The target is phosphoheptose isomerase (GmhA, lpcA).

Target sequence: MGFDFDSFVDGYVADLSRALGTLSKRDLEALYKQVLVVIDGGGTVHFIGNGGSAATPSHSAGDWSKELGLPTLSHVDNISSLTAWANDTSYDNVFAGALSTWAKAGDLVVGYSGSGNSPNVLNGIAKAKELGCQTAAITGDYKGGAGGKLAAIVDVAIVCDTTSMERIEDLQLIINHIVKEAVKADRGLPSHS

Starting minibinder sequence: GLSPAWEEEILQRQLPRFERYNRYLRRNGRADEIAEVLRLAMAGLSPDQKREAQAVAAAVQAS

The two are predicted to dock like this:
């Protein structure tokens, strides 16, 4: 039996739709409330992640800054900082290094990792905790691992119910959009585009 | 800045995730990783908070 492209597309969409439907509204609300605390405290949101889990950080840093007027930074986008920390110490330290300069008590750090076991994201979250930040993560149930170490250690975890790294990455963006639009609606900000 | 009520709500939500992951590690022959998970989870906690977290982790390891 050969590859059936139409069936592949159907399977992809069906799995994504199913995983989307299982997202916990309570977990989404918890992340949304963390963002409101940052806004009310005058703080900053920080995003960290690798590879495909760096895409939502990069996009949302711009999106949340522009759409919410909320200081939001992605630590995947300052290529000089990223490569200096990696070259001079190790790639495991790139986010903890950046956060040591930029994050302050009361900020929120959100880690993005399909497996929940990326060392540089874990180290970034540990640094955030030491600095007095709120912490959150968007991970996946890869190999039944319950969202990995990351989901076990953050203040708020959202664990996507799929084993597909690509669909976990899709959901990371959807989740960030849900939270951003919820904050806009709550604070009476106009919707644009 | 979180209110005390919101801090308690976060604790109630995340303790079961911590306990579940530690049991996952034990079931999969990875109990040696629990100390690292606990270290990461306790980053930034006060001494009193660390004692509470360590007691929970010990109870999970014993089961």
């Amino acid at each position: 039996m050969g590859f059936d492209f139409d069936s592949f597309v159907d399977g992809y969409v069906a799995d994504l739709s199913r995983a989307l439907g299982t997202l916990s509204k309570r977990d989404l609300e918890a992340l949304y409330k963390q963002v409101l605390v940052v806004i009310d405290g005058g703080g900053t949101v920080h995003f960290i992640g690798n590879g495909g889990s760096a895409a939502t950080p990069s996009h949302s840093a711009g999106d949340w800054s522009k759409e919410l007027g909320l200081p939001t930074l992605s630590h995947v986008d300052n290529i000089s900082s990223l490569t200096a920390w990696a070259n001079d110490t190790s790639y495991d330290n790139v986010f903890a290094g950046a956060l040591s300069t930029w994050a302050k008590a009361g900020d929120l750090v959100v880690g993005y990792s399909g497996s929940g076991n990326s060392p540089n994201v874990l180290n970034g979250i540990a640094k955030a905790k030491e600095l007095g930040c709120q912490t959150a993560a968007i991970t996946g149930d890869y190999k039944g691992g319950a969202g990995g170490k990351l989901a076990a250690i953050v203040d708020v975890a959202i664990v996507c119910d799929t084993t597909s790294m690509e669909r976990i990455e899709d959901l990371q963006l959807i989740i960030n959009h849900i939270v951003k639009e919820a904050v806009k609606a709550d604070r009476g900000l106009p919707s644009h585009s | 800045g979180l209110s005390p009520a919101w801090e308690e709500e976060i604790l109630q939500r995340q303790l079961p995730r911590f306990e579940r992951y530690n049991r996952y590690l034990r079931r999969n022959g990875r109990a040696d990783e629990i100390a690292e998970v606990l270290r990461l989870a306790m980053a930034g906690l006060s001494p009193d908070q660390k004692r509470e977290a360590q007691a929970v982790a010990a109870a999970v390891q014993a089961s």

All structures and outcomes below are computed rather than measured, and real binding may differ.

## Mutant 1: Q14M + Y24W

Q14M + Y24W likely makes the binder tighter than its parent, the starting design. On binder helix 1, Gln14 hydrogen-bonds to the backbone of target Ala151 and Val154, whereas Met14 lies against Ile153 and Val154. Binder Arg17 leaves its salt bridge with target Asp27 and takes over those backbone bonds, adding another to Asp155. Trp24 keeps the tyrosine's contact with target Gly145 and hydrogen-bonds to the Gly144 backbone. Either mutation could account for the gain, and both pass into the new parent.

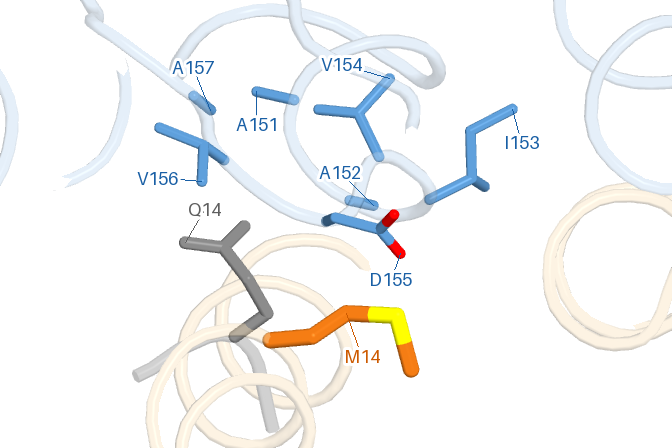
Q14M, with the old side chain in gray, the new in orange and target residues Ala151 through Ala157 in blue. Each close-up shows one of several predicted models, with close polar atoms joined by dashes; the discussion ignores those that don't recur across predictions.

## Mutant 2: R13Y

Against the parent, R13Y is predicted to leave binding about unchanged. Arg13, on helix 1, forms a salt bridge with target Asp27 but sits near the like charge of target Arg26. Tyr13 hydrogen-bonds to Asp27 and rests on target Arg26, Ala30 and Val156. Added packing and relief from repulsion may offset the lost bridge. The parent keeps Arg13.

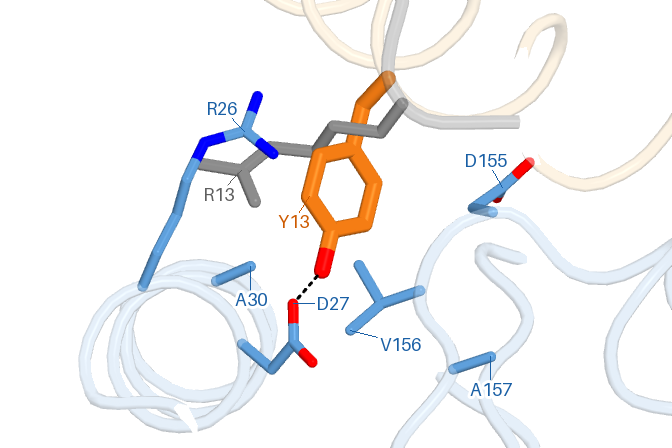
R13Y beside target Arg26, Asp27, Ala30 and Val156.

## Mutant 3: R17F + G44Y

The R17F + G44Y change is expected to hurt binding severely. The mutant cannot be placed reliably on the target, so its contacts are unknown. Phenylalanine cannot supply Arg17's hydrogen bonds to the target backbone, a plausible cause. However, tyrosine also adds bulk at Gly44, a binder loop residue that grazes target Lys129 and Glu130. Neither mutation is kept.

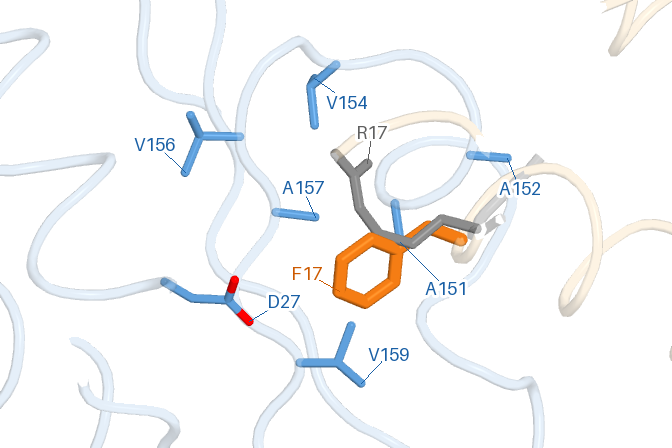
R17F with target Ala151, Val154 and Ala157.

## Mutant 4: R20G

Should R20G be adopted, the target is expected to be held more weakly. Neither residue makes a lasting target contact, so the interface offers no explanation. Glycine may destabilize helix 1 by making its backbone more flexible. Arg20 stays.

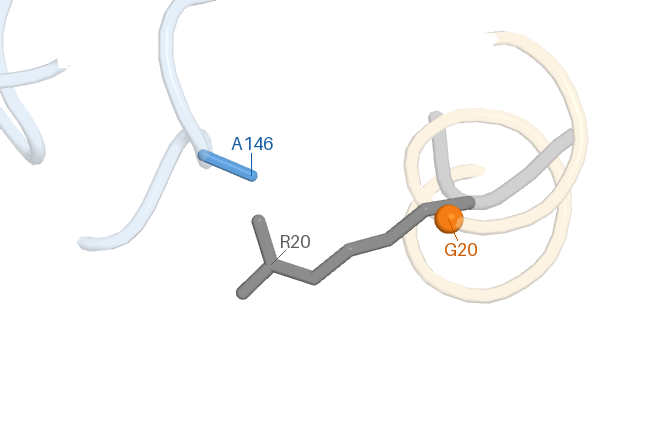
R20G with target Ala146.

## Mutant 5: I10N

I10N likely makes the binder far tighter than the parent. Ile10, on helix 1, sets a hydrocarbon against the charged target Asp155. Asn10 keeps the contact and adds a hydrogen bond, suggesting that a small, neutral polar group better suits this aspartate. Binder Leu2 and Trp6 gain contacts with target Gly106 and Val37, respectively, although Arg13 loses its salt bridge and Trp24 its hydrogen bond. This mutant becomes the parent.

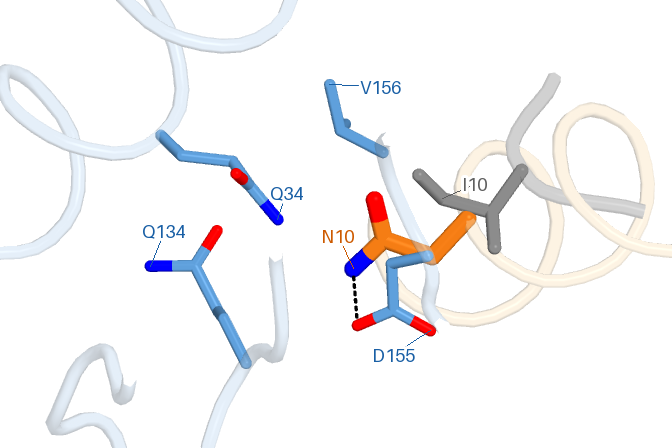
I10N among target Gln34, Gln134, Asp155 and Val156.

## Mutant 6: R13Y

Against the Asn10 parent, R13Y is predicted to give a much poorer binder. Arg13 now touches only target Ala30, while Tyr13 makes the same contacts as in mutant 2. This time, binder Leu2 loses target Gly106 and Gln134, and Trp6 loses target Lys33. The ring may be incompatible with how the Asn10 binder sits, so a mutation's effect need not transfer between parents. Arg13 is retained.

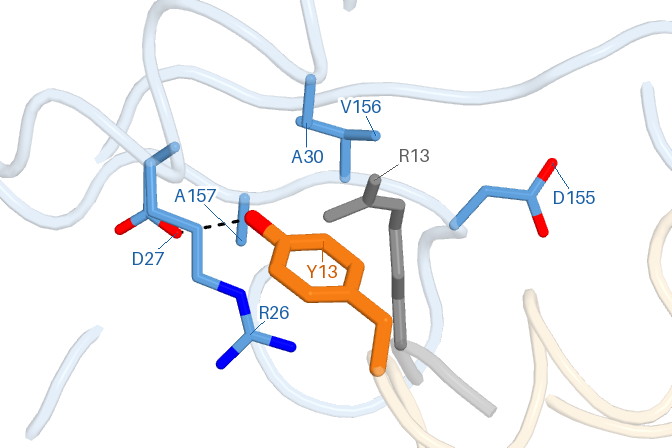
R13Y in the Asn10 background, near target Arg26, Asp27 and Ala30.

## Mutant 7: A41I

The A41I change is computed to hurt binding greatly. Ala41, on helix 2, touches target Ile153 and hydrogen-bonds through its backbone to target Lys129. Ile41 preserves the packing but loses the bond, and binder Leu2 and Trp6 also shed contacts. Despite some gains elsewhere, the branched side chain probably prevents the close approach that alanine allows. The parent is unchanged.

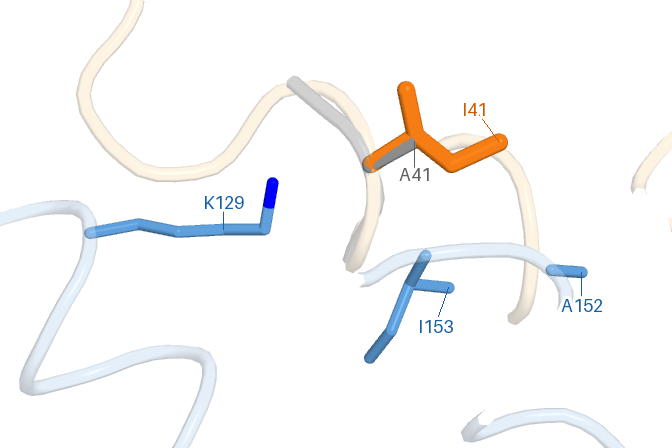
A41I beside target Lys129, Ala152 and Ile153.

## Mutant 8: L11F

With L11F adopted, the target is predicted to be held more tightly. Leu11, on helix 1, has no persistent target contact, and Phe11 only brushes target Asp155. The contacts do not explain the gain, though the ring might improve the binder's internal packing. Phe11 joins the parent.

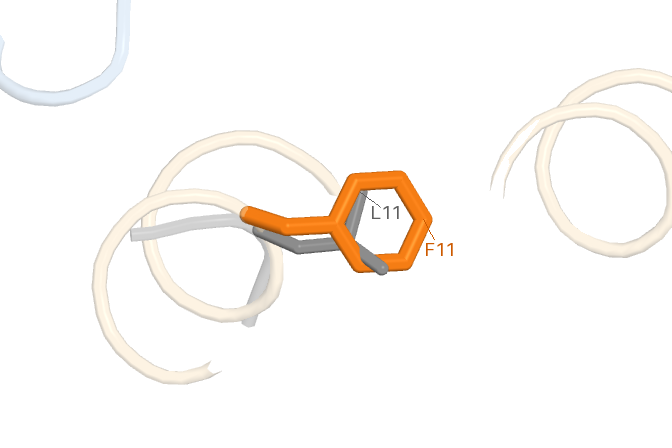
L11F, with no target residue near enough to draw.

## Mutant 9: N10Y + R13S

N10Y + R13S likely makes the binder far looser than the parent. Asn10 lies against target Asp155, now without a clear hydrogen bond, and the bulkier Tyr10 does likewise. Ser13 gives up arginine's contact with target Ala30 and only skims Asp155. Binder Leu2 loses target Gly106 and Gln134, and Trp6 loses Lys33, suggesting that the start of helix 1 shifts. Either mutation could be responsible, and both are dropped.

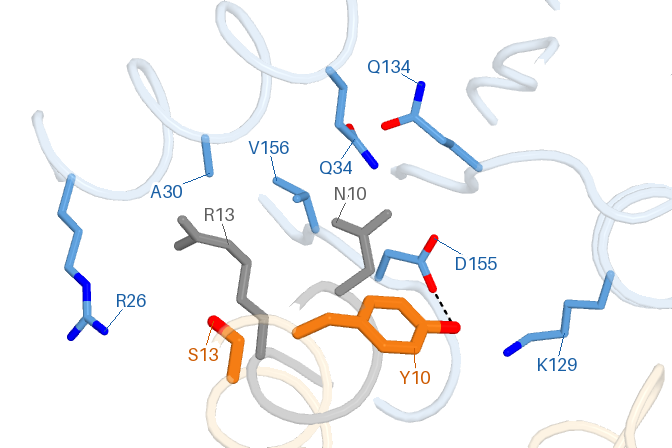
N10Y + R13S with target Ala30, Gln134 and Asp155.

## Mutant 10: N10E + F18S

Against the parent, N10E + F18S is predicted to leave a much poorer binder. Glu10 loses contact with target Asp155, plausibly because the carboxylates repel. Further along helix 1, Phe18 scarcely reaches target Ala152, whereas Ser18 forms a backbone-to-backbone hydrogen bond with it. Removing the ring could nevertheless weaken the binder's fold. Leu2 and Trp6 lose the same contacts as in mutant 9, and the parent stands.

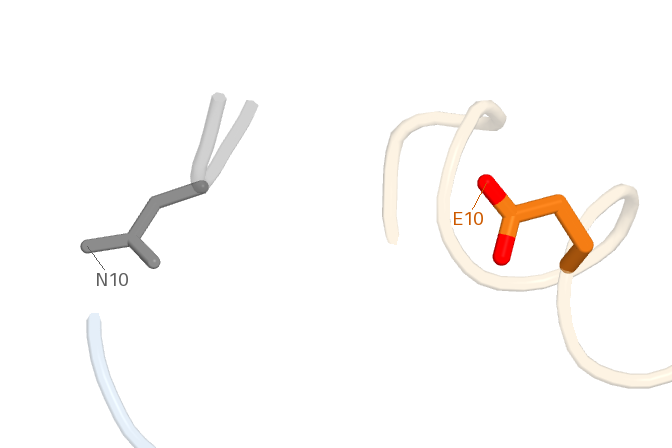
N10E, with the old binder overlaid on the new pose and no target residue close enough to draw.

## Mutant 11: N10Y + Y21Q

The N10Y + Y21Q change is expected to hurt binding sharply. Gln21, on helix 1, retains Tyr21's packing against target Gly148, Lys149 and Ala152 and adds hydrogen bonds to the Gly145 and Gly148 backbone. Tyr10 loses hold of target Asp155, and the Leu2 and Trp6 losses recur. Replacing Asn10 is the common thread in mutants 9 to 11, although none isolates it. Neither mutation is carried forward.

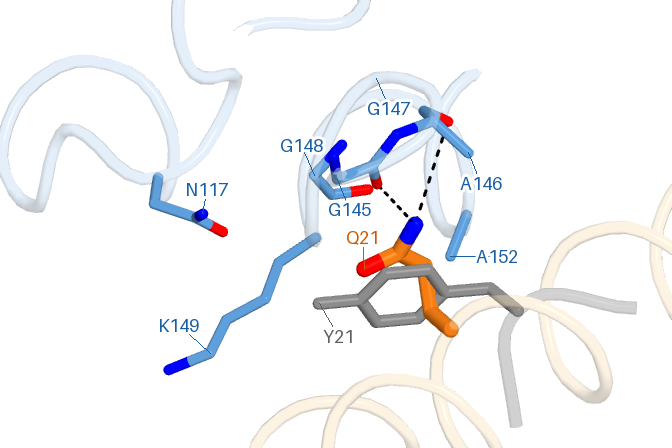
Y21Q beside target Gly145, Gly148, Lys149 and Ala152.

## Mutant 12: E33D

Should E33D be adopted, the target is predicted to be held about equally tightly. Glu33, on helix 2, forms a salt bridge with target Lys149 that the shorter Asp33 does not maintain. The bridge apparently contributes little, as is common when water competes for charged groups. Glu33 remains.

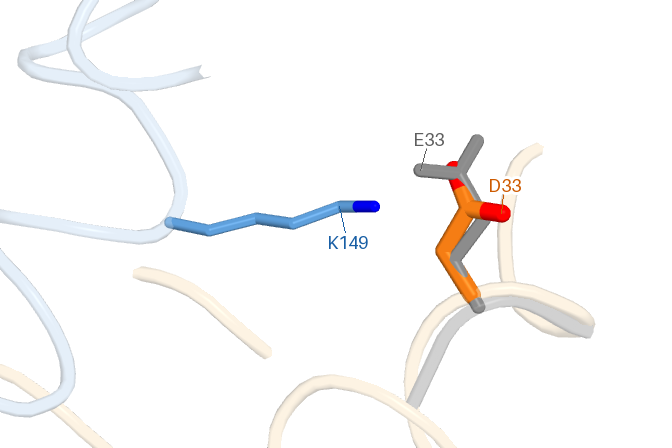
E33D with target Lys149.

## Mutant 13: W6R + E7S

W6R + E7S likely makes the binder neither tighter nor looser than the parent. Trp6, early in helix 1, covers target Lys33, Gln34 and Val37 and hydrogen-bonds to Gln134. Arg6 keeps only the Val37 contact, while neither Glu7 nor Ser7 steadily engages the target. The indole's broad footprint seems dispensable, but the pair is not adopted.

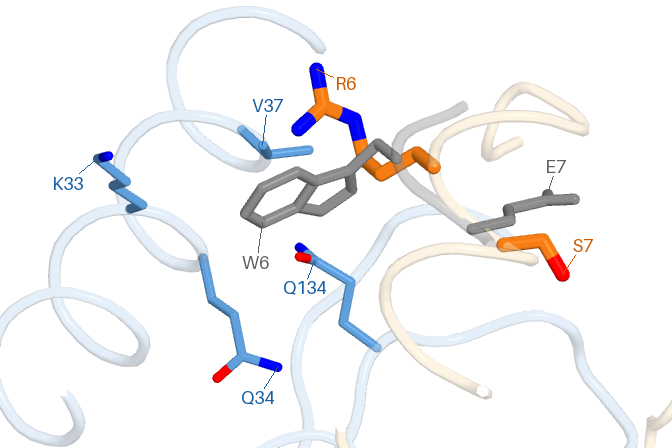
W6R + E7S near target Lys33, Gln34, Val37 and Gln134.

## Mutant 14: W6Q

Against the parent, W6Q is predicted to leave binding much the same. Gln6 forfeits the tryptophan's contacts apart from a faint touch on target Val37. Binder Arg13 and Leu40 pick up target Val156 and Leu122, respectively, which may compensate. Trp6 stays.

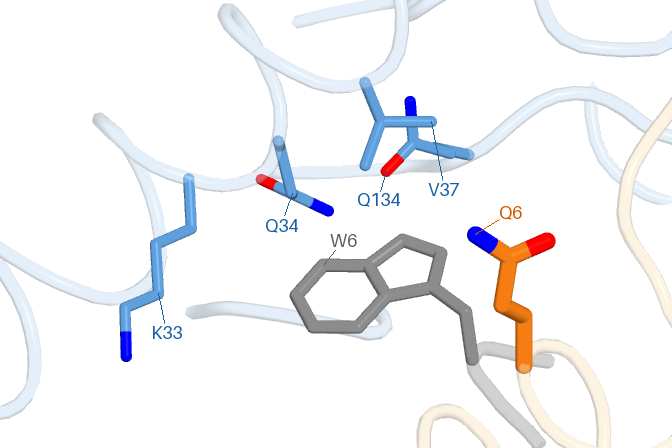
W6Q near target Lys33, Gln34, Val37 and Gln134.

## Mutant 15: W6R

The W6R change is modelled as roughly neutral for binding. Of the tryptophan's partners, Arg6 again retains only target Val37. With Glu7 intact, this result suggests that E7S is not masking a penalty in mutant 13. The parent is retained.

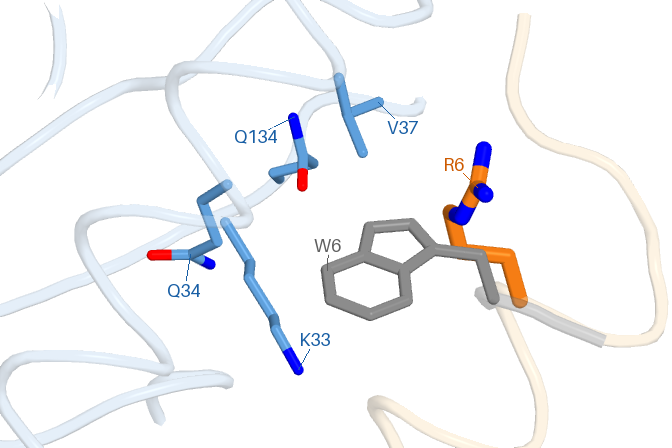
W6R alone, with target Lys33, Gln34, Val37 and Gln134.

## Mutant 16: W6Q + R26K

With W6Q + R26K, the target is expected to be held about as tightly as by the parent. Gln6 again reduces the tryptophan's footprint to a glancing contact with target Val37. At binder position 26, on helix 1, lysine preserves arginine's charge, and neither residue has a stable target partner. Both mutations are set aside.

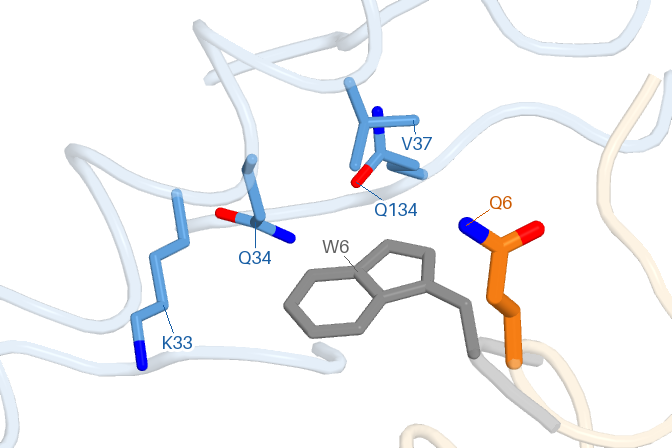
W6Q from the double mutant, beside target Lys33, Gln34, Val37 and Gln134.

## Mutant 17: L2Q + L40V

L2Q + L40V likely makes the binder looser than the parent. Leu2, in the N-terminal loop, nestles against target Gly106 and Gln134, whereas the polar Gln2 makes only marginal contacts. On helix 2, Val40 keeps leucine's contact with target Ile153 and adds Ala126, but binder Ala41 and Ala43 lose those same partners, respectively. Poorer packing at either site could explain the decline, and neither mutation is kept.

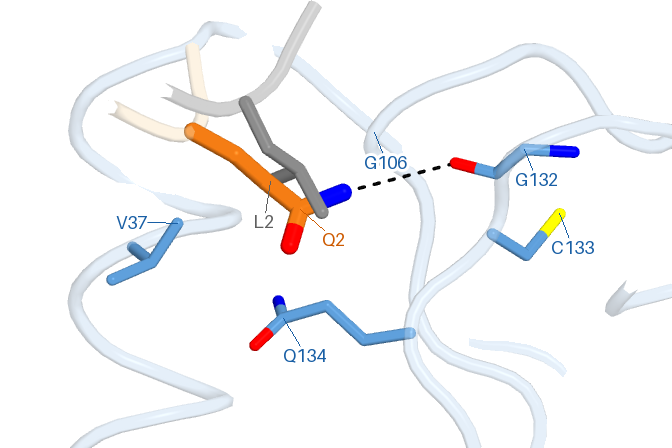
L2Q among target Val37, Gly106, Gly132, Cys133 and Gln134.

## What the target wants from a binder

The best design overall is mutant 8, which carries I10N + L11F + Q14M + Y24W and is predicted to bind far better than the starting design.

Its sequence: GLSPAWEEENFQRMLPRFERYNRWLRRNGRADEIAEVLRLAMAGLSPDQKREAQAVAAAVQAS

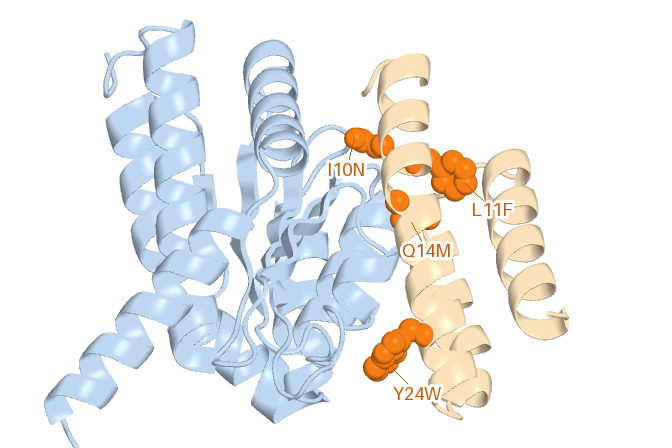
The whole final complex, with the target in pale blue, the binder in pale orange and side chains that differ from the start as orange spheres.

The predictions favor a binder that engages the target from Gly145 to Ala157. They prefer a small, neutral amide at binder position 10, beside target Asp155, and an arginine at 17 to donate hydrogen bonds to the target backbone. Hydrophobic Met14 against target Ile153 and aromatic Trp24 over the Gly145 loop are favored as a pair, with Tyr21 packing between them. Phe11 is preferred despite little direct contact. On helix 2, position 41 is best kept small, next to target Lys129 and Ile153.

Binder positions 6 and 33 tolerate the replacements tried, even when contacts disappear. The predictions disfavor glycine at 20, isoleucine at 41 and, once Asn10 is present, tyrosine at 13. On the less certain evidence of double mutants, they also argue against bulky or acidic residues at 10, replacing Arg17 while enlarging Gly44, and giving up the leucines at 2 and 40 together.